Biochemist: The target is bis(5'-nucleosyl)-tetraphosphatase [asymmetrical]: MPEIREKSCGIVLVNRGENDDSEVKFLLLHYPQGHFDFAKGHIEAGETELETAARELQEETGISEIEFYEGFREKISYQFRYEGKMIYKDVYFFIAETHETNVVLSHEHQGSGWFAYEEARKKITFDQSRKVLEKAHEYLVK

The starting binder is a nanobody, numbered sequentially: EVQLVESGGGVVQPGGSLRLSCVASRILVSERLIAWYRQTPGNQRDWLATIFSSGRTNYADSVKGRFTVSRDNAKNTVYLQMNSLRPEDTALYYCRDEEIEYWGQGTLVTVSS

Here is the predicted structure of the unmutated complex.
């Protein structure tokens, strides 16, 4: 059976505040379909994974001033059949920090918000995205 | 592997009704977020309606009051009931799993006299 591989990249974007702030906030987008998730999208030809993550974030939120953290790369994987082909989709997530907290949403999003960890966990719709958040939190509290 | 198959499209007169089906395999619709979209030639796919695993529903303003999304968990099927159809509802209709971002193959609806 023919196989197709699709790759997307996304970003767990955090804000630590201006000073010695003890509470990290996570950016979640409220998609027009009704769910909460991270910014993400398909890799384009010639892009690195980090370039994809940054571009998708900028396109969806207007945020471009970010600093990626090293050592975090988490994968979500799916398999599905389309038109007689097997599709393997991987989504790779990275962590980045921003001081640019004002979000300018693309016209199709219903909203966004910066949430503390426990609130973000409750709002995220999909279990696999929640696991990514949990792993990002574990990374951040070390 | 996940598969979604749309059916129930056809030709209907203005003011008529049609019910589309989205039959899933290898996933349970009761555990997924499934949405309906439509596409006309040369245009992007437009979101129409969503049903959450909880059974909660959301609708685009363009179809509120005319379209209803529902599901039958025993048949592993999501439905789109379309009432008061208009010629501008003519399109290829898709169901989509919103976590995987997987599209079905689509079913054609033509509204014409």
């Amino acid at each position: 059976m023919p196989e197709i591989r699709e790759k997307s990249c996304g970003i767990v974007l955090v804000n630590r505040g201006e000073n010695d702030d003890s509470e990290v906030k996570f950016l979640l987008l409220h998609y027009p379909q009704g769910h909460f998730d991270f910014a993400k999208g398909h890799i384009e030809a010639g892009e690195t994974e980090l370039e994809t993550a940054a571009r998708e974030l900028q396109e969806e939120t207007g945020i471009s001033e970010i600093e990626f953290y090293e050592g975090f790369r988490e994968k979500i994987s799916y398999q599905f059949r389309y038109e007689g082909k097997m599709i393997y989709k991987d989504v790779y997530f990275f962590i980045a920090e921003t001081h640019e907290t004002n979000v300018v949403l693309s016209h199709e999003h219903q909203g966004s918000g910066w949430f503390a960890y426990e609130e973000a966990r409750k709002k995220i719709t999909f279990d696999q995205s929640r696991k990514v958040l949990e792993k990002a939190h574990e990374y951040l509290v070390k | 592997e996940v598969q979604l198959v749309e059916s129930g499209g056809g030709v209907v007169q203005p003011g008529g009704s049609l019910r589309l089906s989205c039959v899933a395999s290898r996933i349970l619709v009761s555990e997924r977020l499934i949405a309906w979209y439509r596409q006309t030639p040369g245009n992007q796919r437009d979101w129409l309606a969503t049903i959450f695993s909880s059974g909660r529903t959301n609708y685009a303003d363009s179809v509120k009051g005319r379209f209803t999304v529902s599901r039958d968990n025993a048949k592993n099927t999501v439905y789109l009931q379309m009432n008061s159809l208009r010629p501008e509802d003519t399109a290829l209709y898709y169901c989509r799993d919103e976590e995987i971002e997987y599209w079905g193959q689509g079913t054609l609806v033509t509204v014409s006299s």

How does it sit?

Structural biologist: Every structure and binding effect here is computed, and none is measured. The binder's CDR3 lies against target Y78, F80, Y82 and F126, with salt bridges to K40 and K89. Its CDR2 and nearby framework meet target Q33 and G34, while CDR1 touches H35 and F126.

Biochemist: The first round tries F to V at position 52, E to I at 99 and E to L at 101.

Structural biologist: Binder F52 touches target G34, E99 meets Y78 and F126, and E101 makes both salt bridges. The combination is predicted to be very damaging, leaving no reliable pose. Losing those charge pairs may contribute.

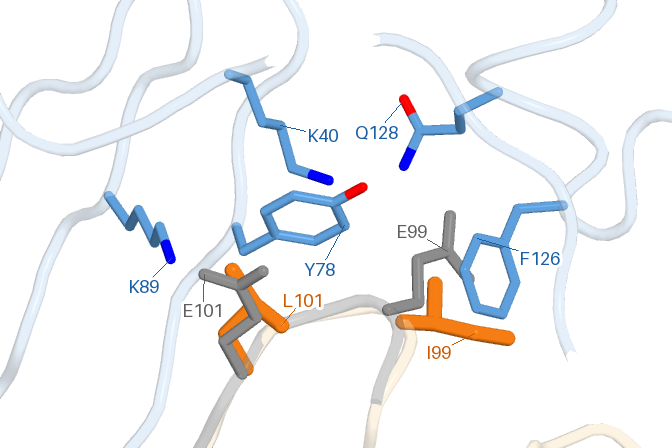
E to I at 99 and E to L at 101, overlaid on the earlier pose near target K40, Y78 and K89, with old side chains gray, new ones orange and target residues blue. Here and below, any dashes link polar atoms that lie close in one sampled model; the text counts only contacts that most of the models share.

Biochemist: What about Y to L at position 102?

Structural biologist: This CDR3 tyrosine rests on target F80 and Y82 and hydrogen-bonds to R81's backbone. The edit is computed to be favorable and becomes the baseline. Leucine keeps both ring contacts, and binder W103 reaches Y82. A smaller side chain may fit better here, despite lost hydrogen bonds.

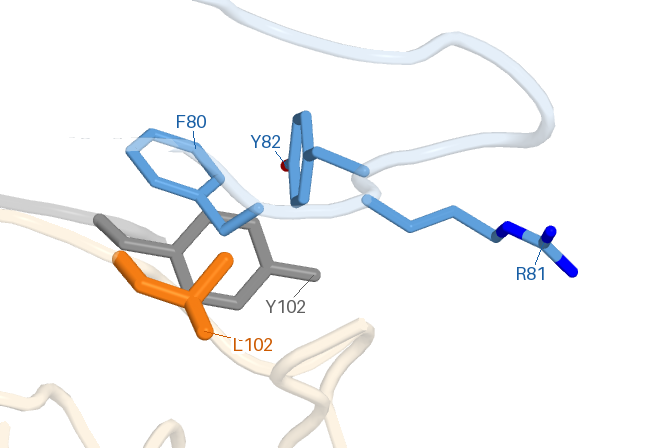
Y to L at 102, beside target F80, R81 and Y82.

Biochemist: And E to I at position 98, E to L at 99 and I to T at 100?

Structural biologist: Binder E98 touches target Q33, E99 lies on Y78 and F126, and I100 meets Y78, F80 and K89. This is a much poorer predicted binder. The new residues still pack on aromatics, but the backbone hydrogen bond to K89 goes, as does W103's contact with Y82. Hydrophobic packing alone seems insufficient.

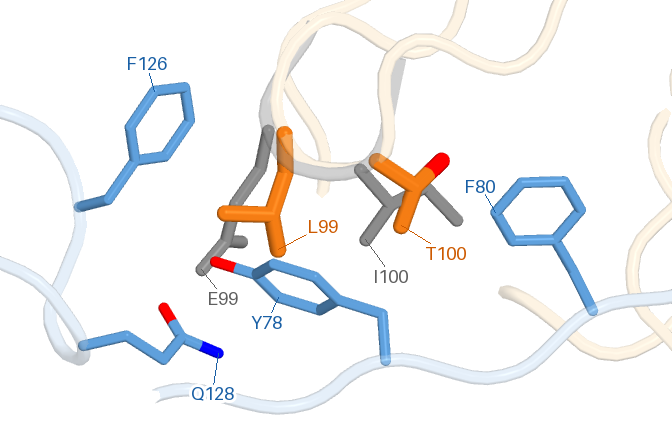
E to L at 99 and I to T at 100, near target Y78, F80 and F126.

Biochemist: Take L to A at position 33, T to A at 50 and I to D at 100.

Structural biologist: Binder L33 contacts target H35 and F126, T50 hydrogen-bonds to Q33's backbone, and I100 lies against Y78 and F80. These edits are expected to hurt badly, and no dependable pose emerges. Less packing, a missing hydroxyl and a charge against rings could each contribute.

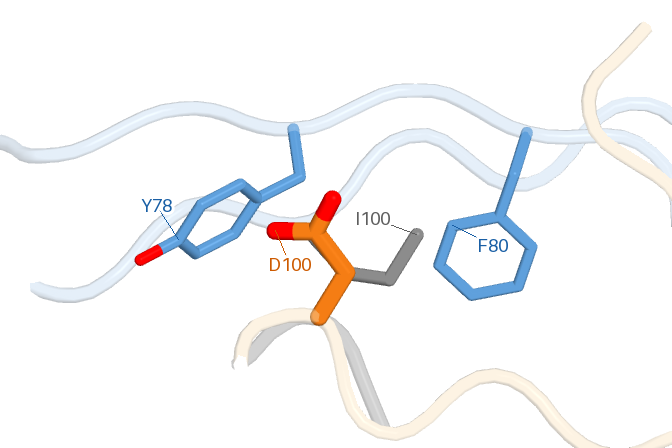
I to D at 100, overlaid on the earlier pose by target Y78 and F80.

Biochemist: How about T to S at position 50, S to D at 54 and N to R at 58?

Structural biologist: Within CDR2, T50 bonds to target Q33, S54 has no lasting contact, and N58 grazes P32 to G34 and Q110. The set is predicted to be advantageous and carries forward. Serine keeps the bond, D54 stays unengaged, and R58 packs on G34 and hydrogen-bonds to Q110. That reach may help, though no edit is isolated.

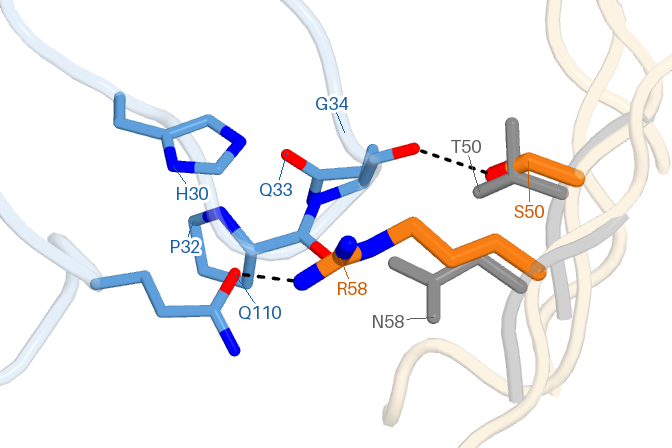
N to R at 58 and T to S at 50, near target Q33, G34 and Q110.

Biochemist: Now L to F at position 33, F to S at 52 and E to D at 99?

Structural biologist: Binder L33 sits on target H35 and F126, F52 on G34 and T125, and E99 on Y78 and F126. The result is computed to be strongly unfavorable, with placement uncertain. Crowding at 33 or shorter reach at the others is plausible.

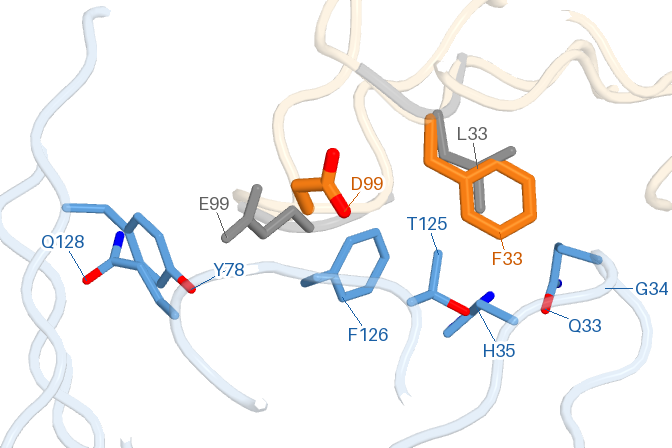
L to F at 33 and E to D at 99, overlaid on the earlier pose near target H35, Y78 and F126.

Biochemist: Consider R to K at position 58, E to L at 99 and L to K at 102.

Structural biologist: Binder R58 meets target G34 and Q110, E99 touches Y78 and F126, and L102 contacts F80 and Y82. Predicted binding is far poorer, without a convincing pose. Lysine may suit those last two rings badly.

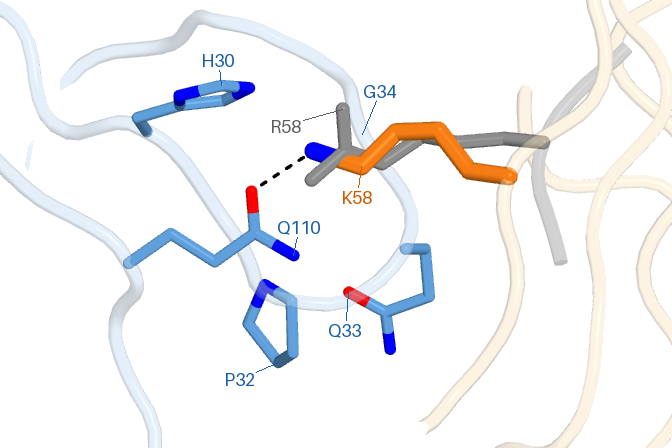
R to K at 58, near target G34 and Q110.

Biochemist: Suppose R to K at position 58 comes with L to A at 33 and L to Y at 102.

Structural biologist: The arginine reaches target G34 and Q110, and the leucines cover H35 and F126, and F80 and Y82, respectively. This is expected to hurt greatly, and the pose is unresolved. Restoring tyrosine reverses a favorable edit, which may be partly responsible.

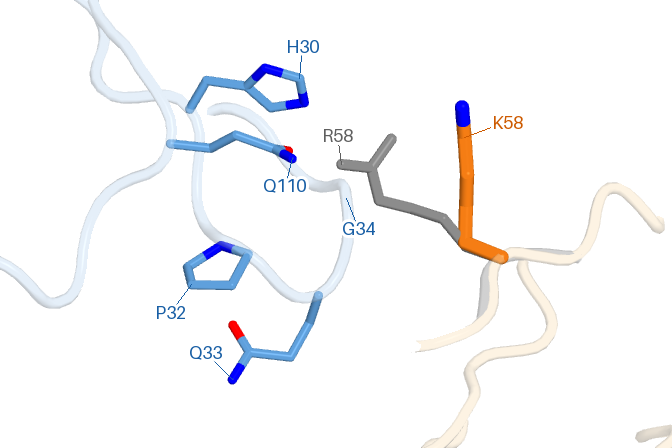
R to K at 58, overlaid on the earlier pose by target G34 and Q110.

Biochemist: What of S to N at position 50, E to R at 98 and L to F at 102?

Structural biologist: Binder S50 and E98 both meet target Q33, while L102 rests on F80 and Y82. The trio is predicted to be severely damaging, with no trustworthy pose. All three side chains grow and one reverses charge, so they may not fit.

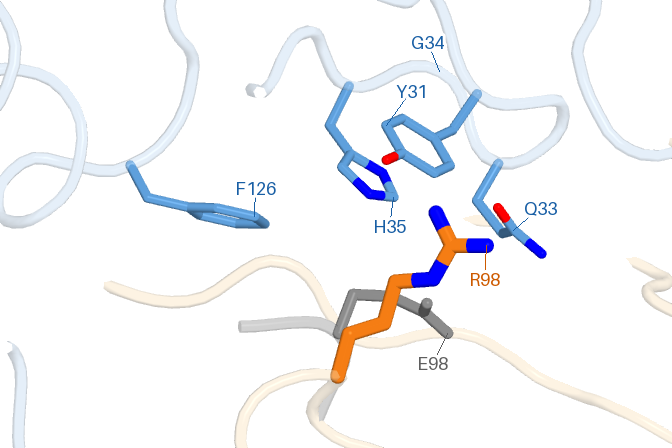
E to R at 98, overlaid on the earlier pose near target Q33, H35 and F126.

Biochemist: Then F to L at position 52, R to E at 58 and L to Q at 102?

Structural biologist: Binder F52 touches target G34 and T125, R58 meets G34 and Q110, and L102 lies on F80 and Y82. This is a better predicted binder and the new baseline. L52 keeps G34, E58 only brushes the target, and Q102 keeps F80 while hydrogen-bonding to R81's backbone. Binder R45 gains Y82, E98 shifts to F126, and E99 leaves Y78 and bonds to D127's backbone. The new backbone bonds may outweigh arginine's lost contacts.

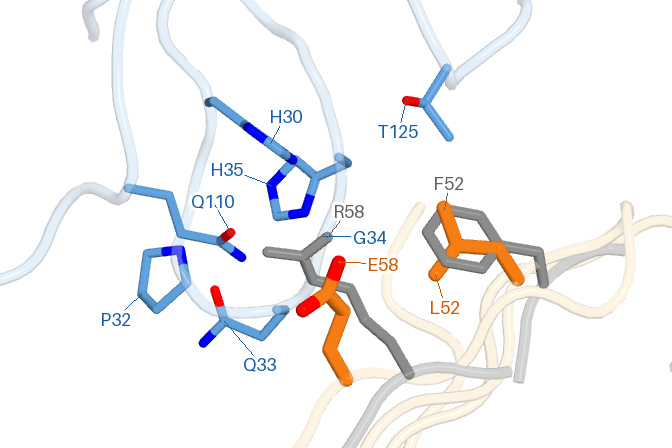
R to E at 58 and F to L at 52, near target G34, Q110 and T125.

Biochemist: What does E to G at position 58 do?

Structural biologist: That glutamate only skims target P32 to G34 and Q110. Removing it is computed to be highly unfavorable, and no clear pose remains. The contacts don't explain this; glycine may loosen the binder's backbone.

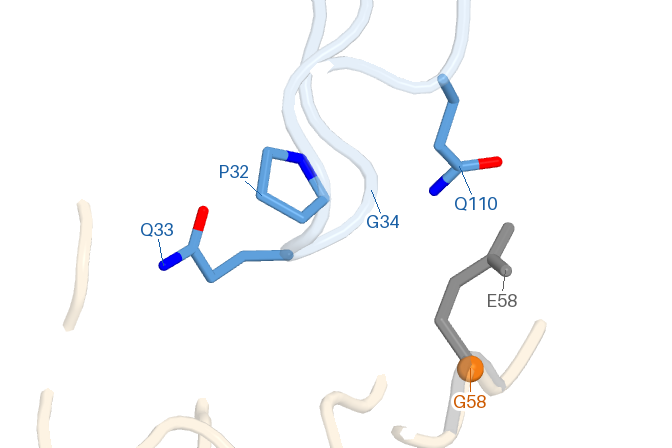
E to G at 58, overlaid on the earlier pose near target Q33 and Q110.

Biochemist: And S to T at position 50, E to N at 58 and Q to Y at 102?

Structural biologist: Binder S50 bonds to target Q33, E58 hardly engages, and Q102 meets F80 and R81. Restoring these starting residues is expected to hurt substantially. T50 and N58 both bond to Q33's backbone, and Y102 packs on F80 and Y82. However, the bonds to the R81 and D127 backbones disappear, as does R45's contact with Y82, which may matter more.

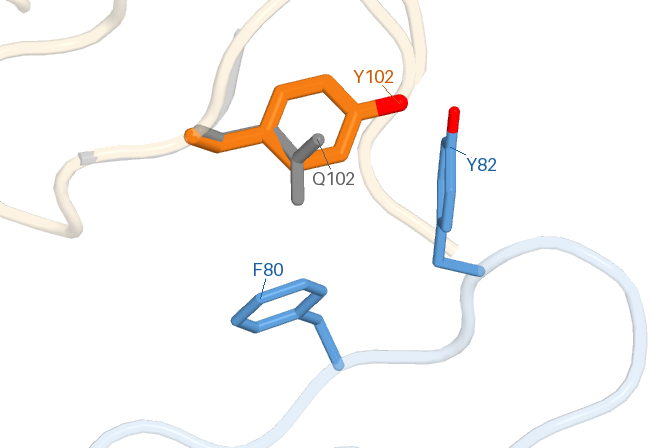
Q to Y at 102 by target F80 and Y82, with the old binder overlaid on the new pose.

Biochemist: How does S to A at position 50 fare?

Structural biologist: The serine hydrogen-bonds to target Q33's backbone. Alanine gives a far poorer predicted binder. The nanobody adopts a different pose, with A50 against target Y82, suggesting that the hydroxyl helps set its orientation.

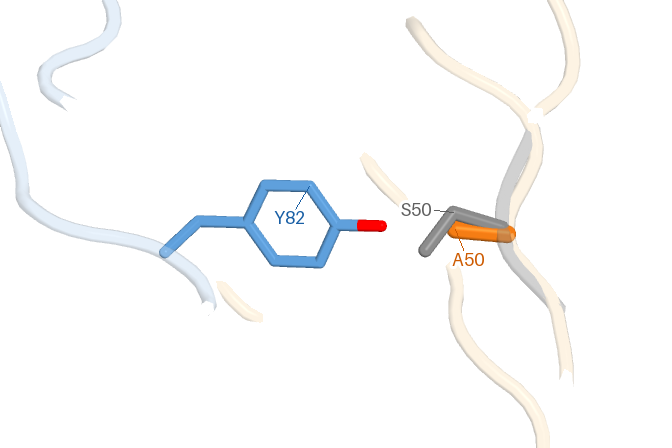
S to A at 50 by target Y82, with the old binder overlaid on the new pose.

Biochemist: Take L to F at position 33, L to I at 52 and E to M at 99.

Structural biologist: Binder L33 touches target H35 and F126, L52 touches G34, and E99 packs on F126 while bonding to the D127 and Q128 backbones. The edits are predicted to be very damaging, with no settled pose. Methionine cannot replace the carboxylate's hydrogen bonds, one possible cause.

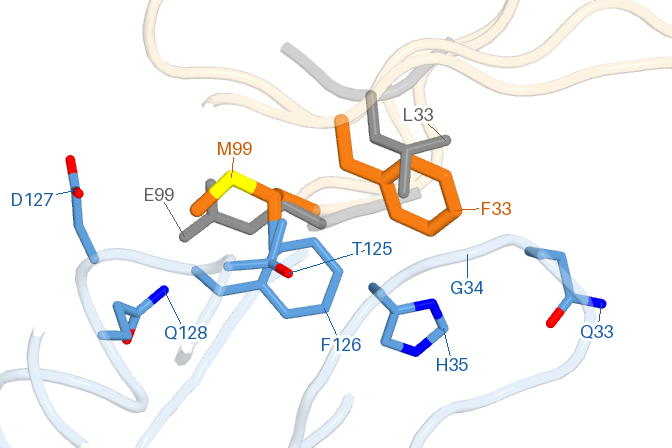
L to F at 33 and E to M at 99, near target H35, F126, D127 and Q128.

Biochemist: What about L to F at position 52 alone?

Structural biologist: The leucine rests on target G34. The edit is computed to be strongly unfavorable, although phenylalanine keeps G34 and adds T125. Contacts alone don't explain that. Earlier baselines carried this ring, so it may fit poorly in the present arrangement.

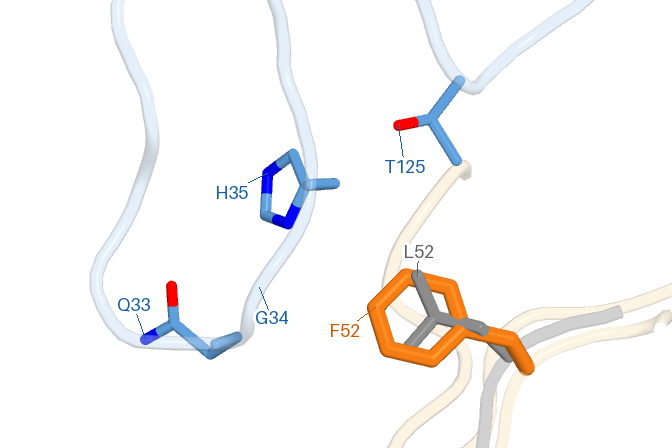
L to F at 52, beside target G34 and T125.

Biochemist: And L to Y at position 33, S to L at 50 and E to T at 98?

Structural biologist: Binder L33 contacts target H35 and F126, S50 bonds to Q33, and E98 touches F126. Together they are expected to hurt severely, leaving no credible pose. Losing the hydroxyl at 50 is a suspect, given the alanine result.

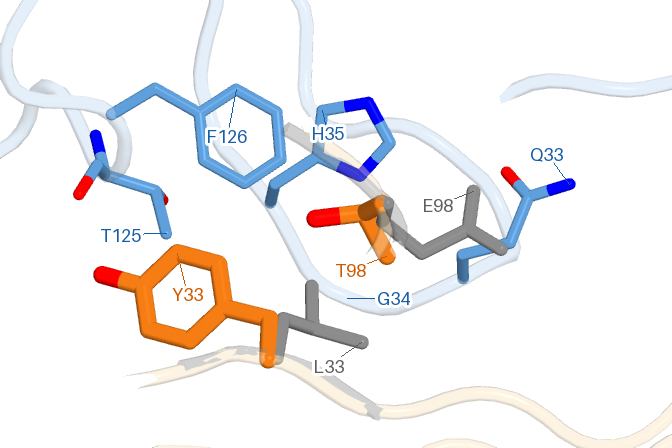
L to Y at 33 and E to T at 98, overlaid on the earlier pose near target H35 and F126.

Biochemist: Which design is best overall?

Structural biologist: The baseline from round ten: EVQLVESGGGVVQPGGSLRLSCVASRILVSERLIAWYRQTPGNQRDWLASILSDGRTEYADSVKGRFTVSRDNAKNTVYLQMNSLRPEDTALYYCRDEEIEQWGQGTLVTVSS

It carries S50, L52, D54, E58 and Q102, and is a far better predicted binder than the start, with a confidently modelled interface.

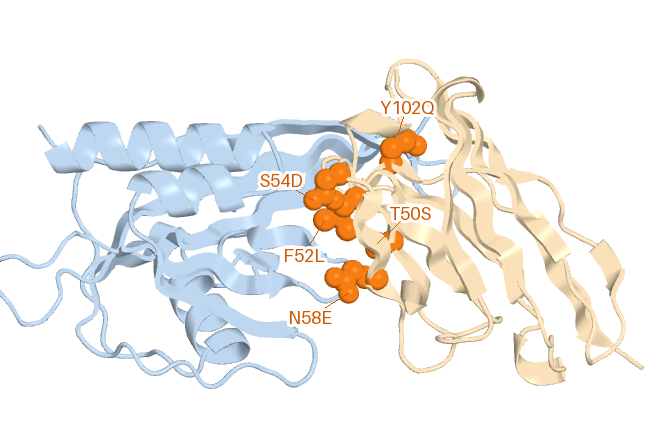
The final complex, with the target pale blue, the binder pale orange and side chains differing from the start as orange spheres.

Biochemist: So what does this target want?

Structural biologist: At target Q33 and G34, the predictions favor a small hydroxyl at binder position 50 and leucine at 52, supported by framework Y37 and W47. Along target Y78, F80 and Y82, they favor I100, E101 paired with target K89, and Q102 bonding to R81's backbone, with binder R45 and W103 against Y82. Around target F126, the best model keeps L33, E98 and E99, the last bonding to the D127 and Q128 backbones.

The predictions argue against alanine at 50, glycine at 58, and restoring the rings at 52 or 102. Replacing L33 or the CDR3 glutamates also looks risky, though those edits only appear in combinations.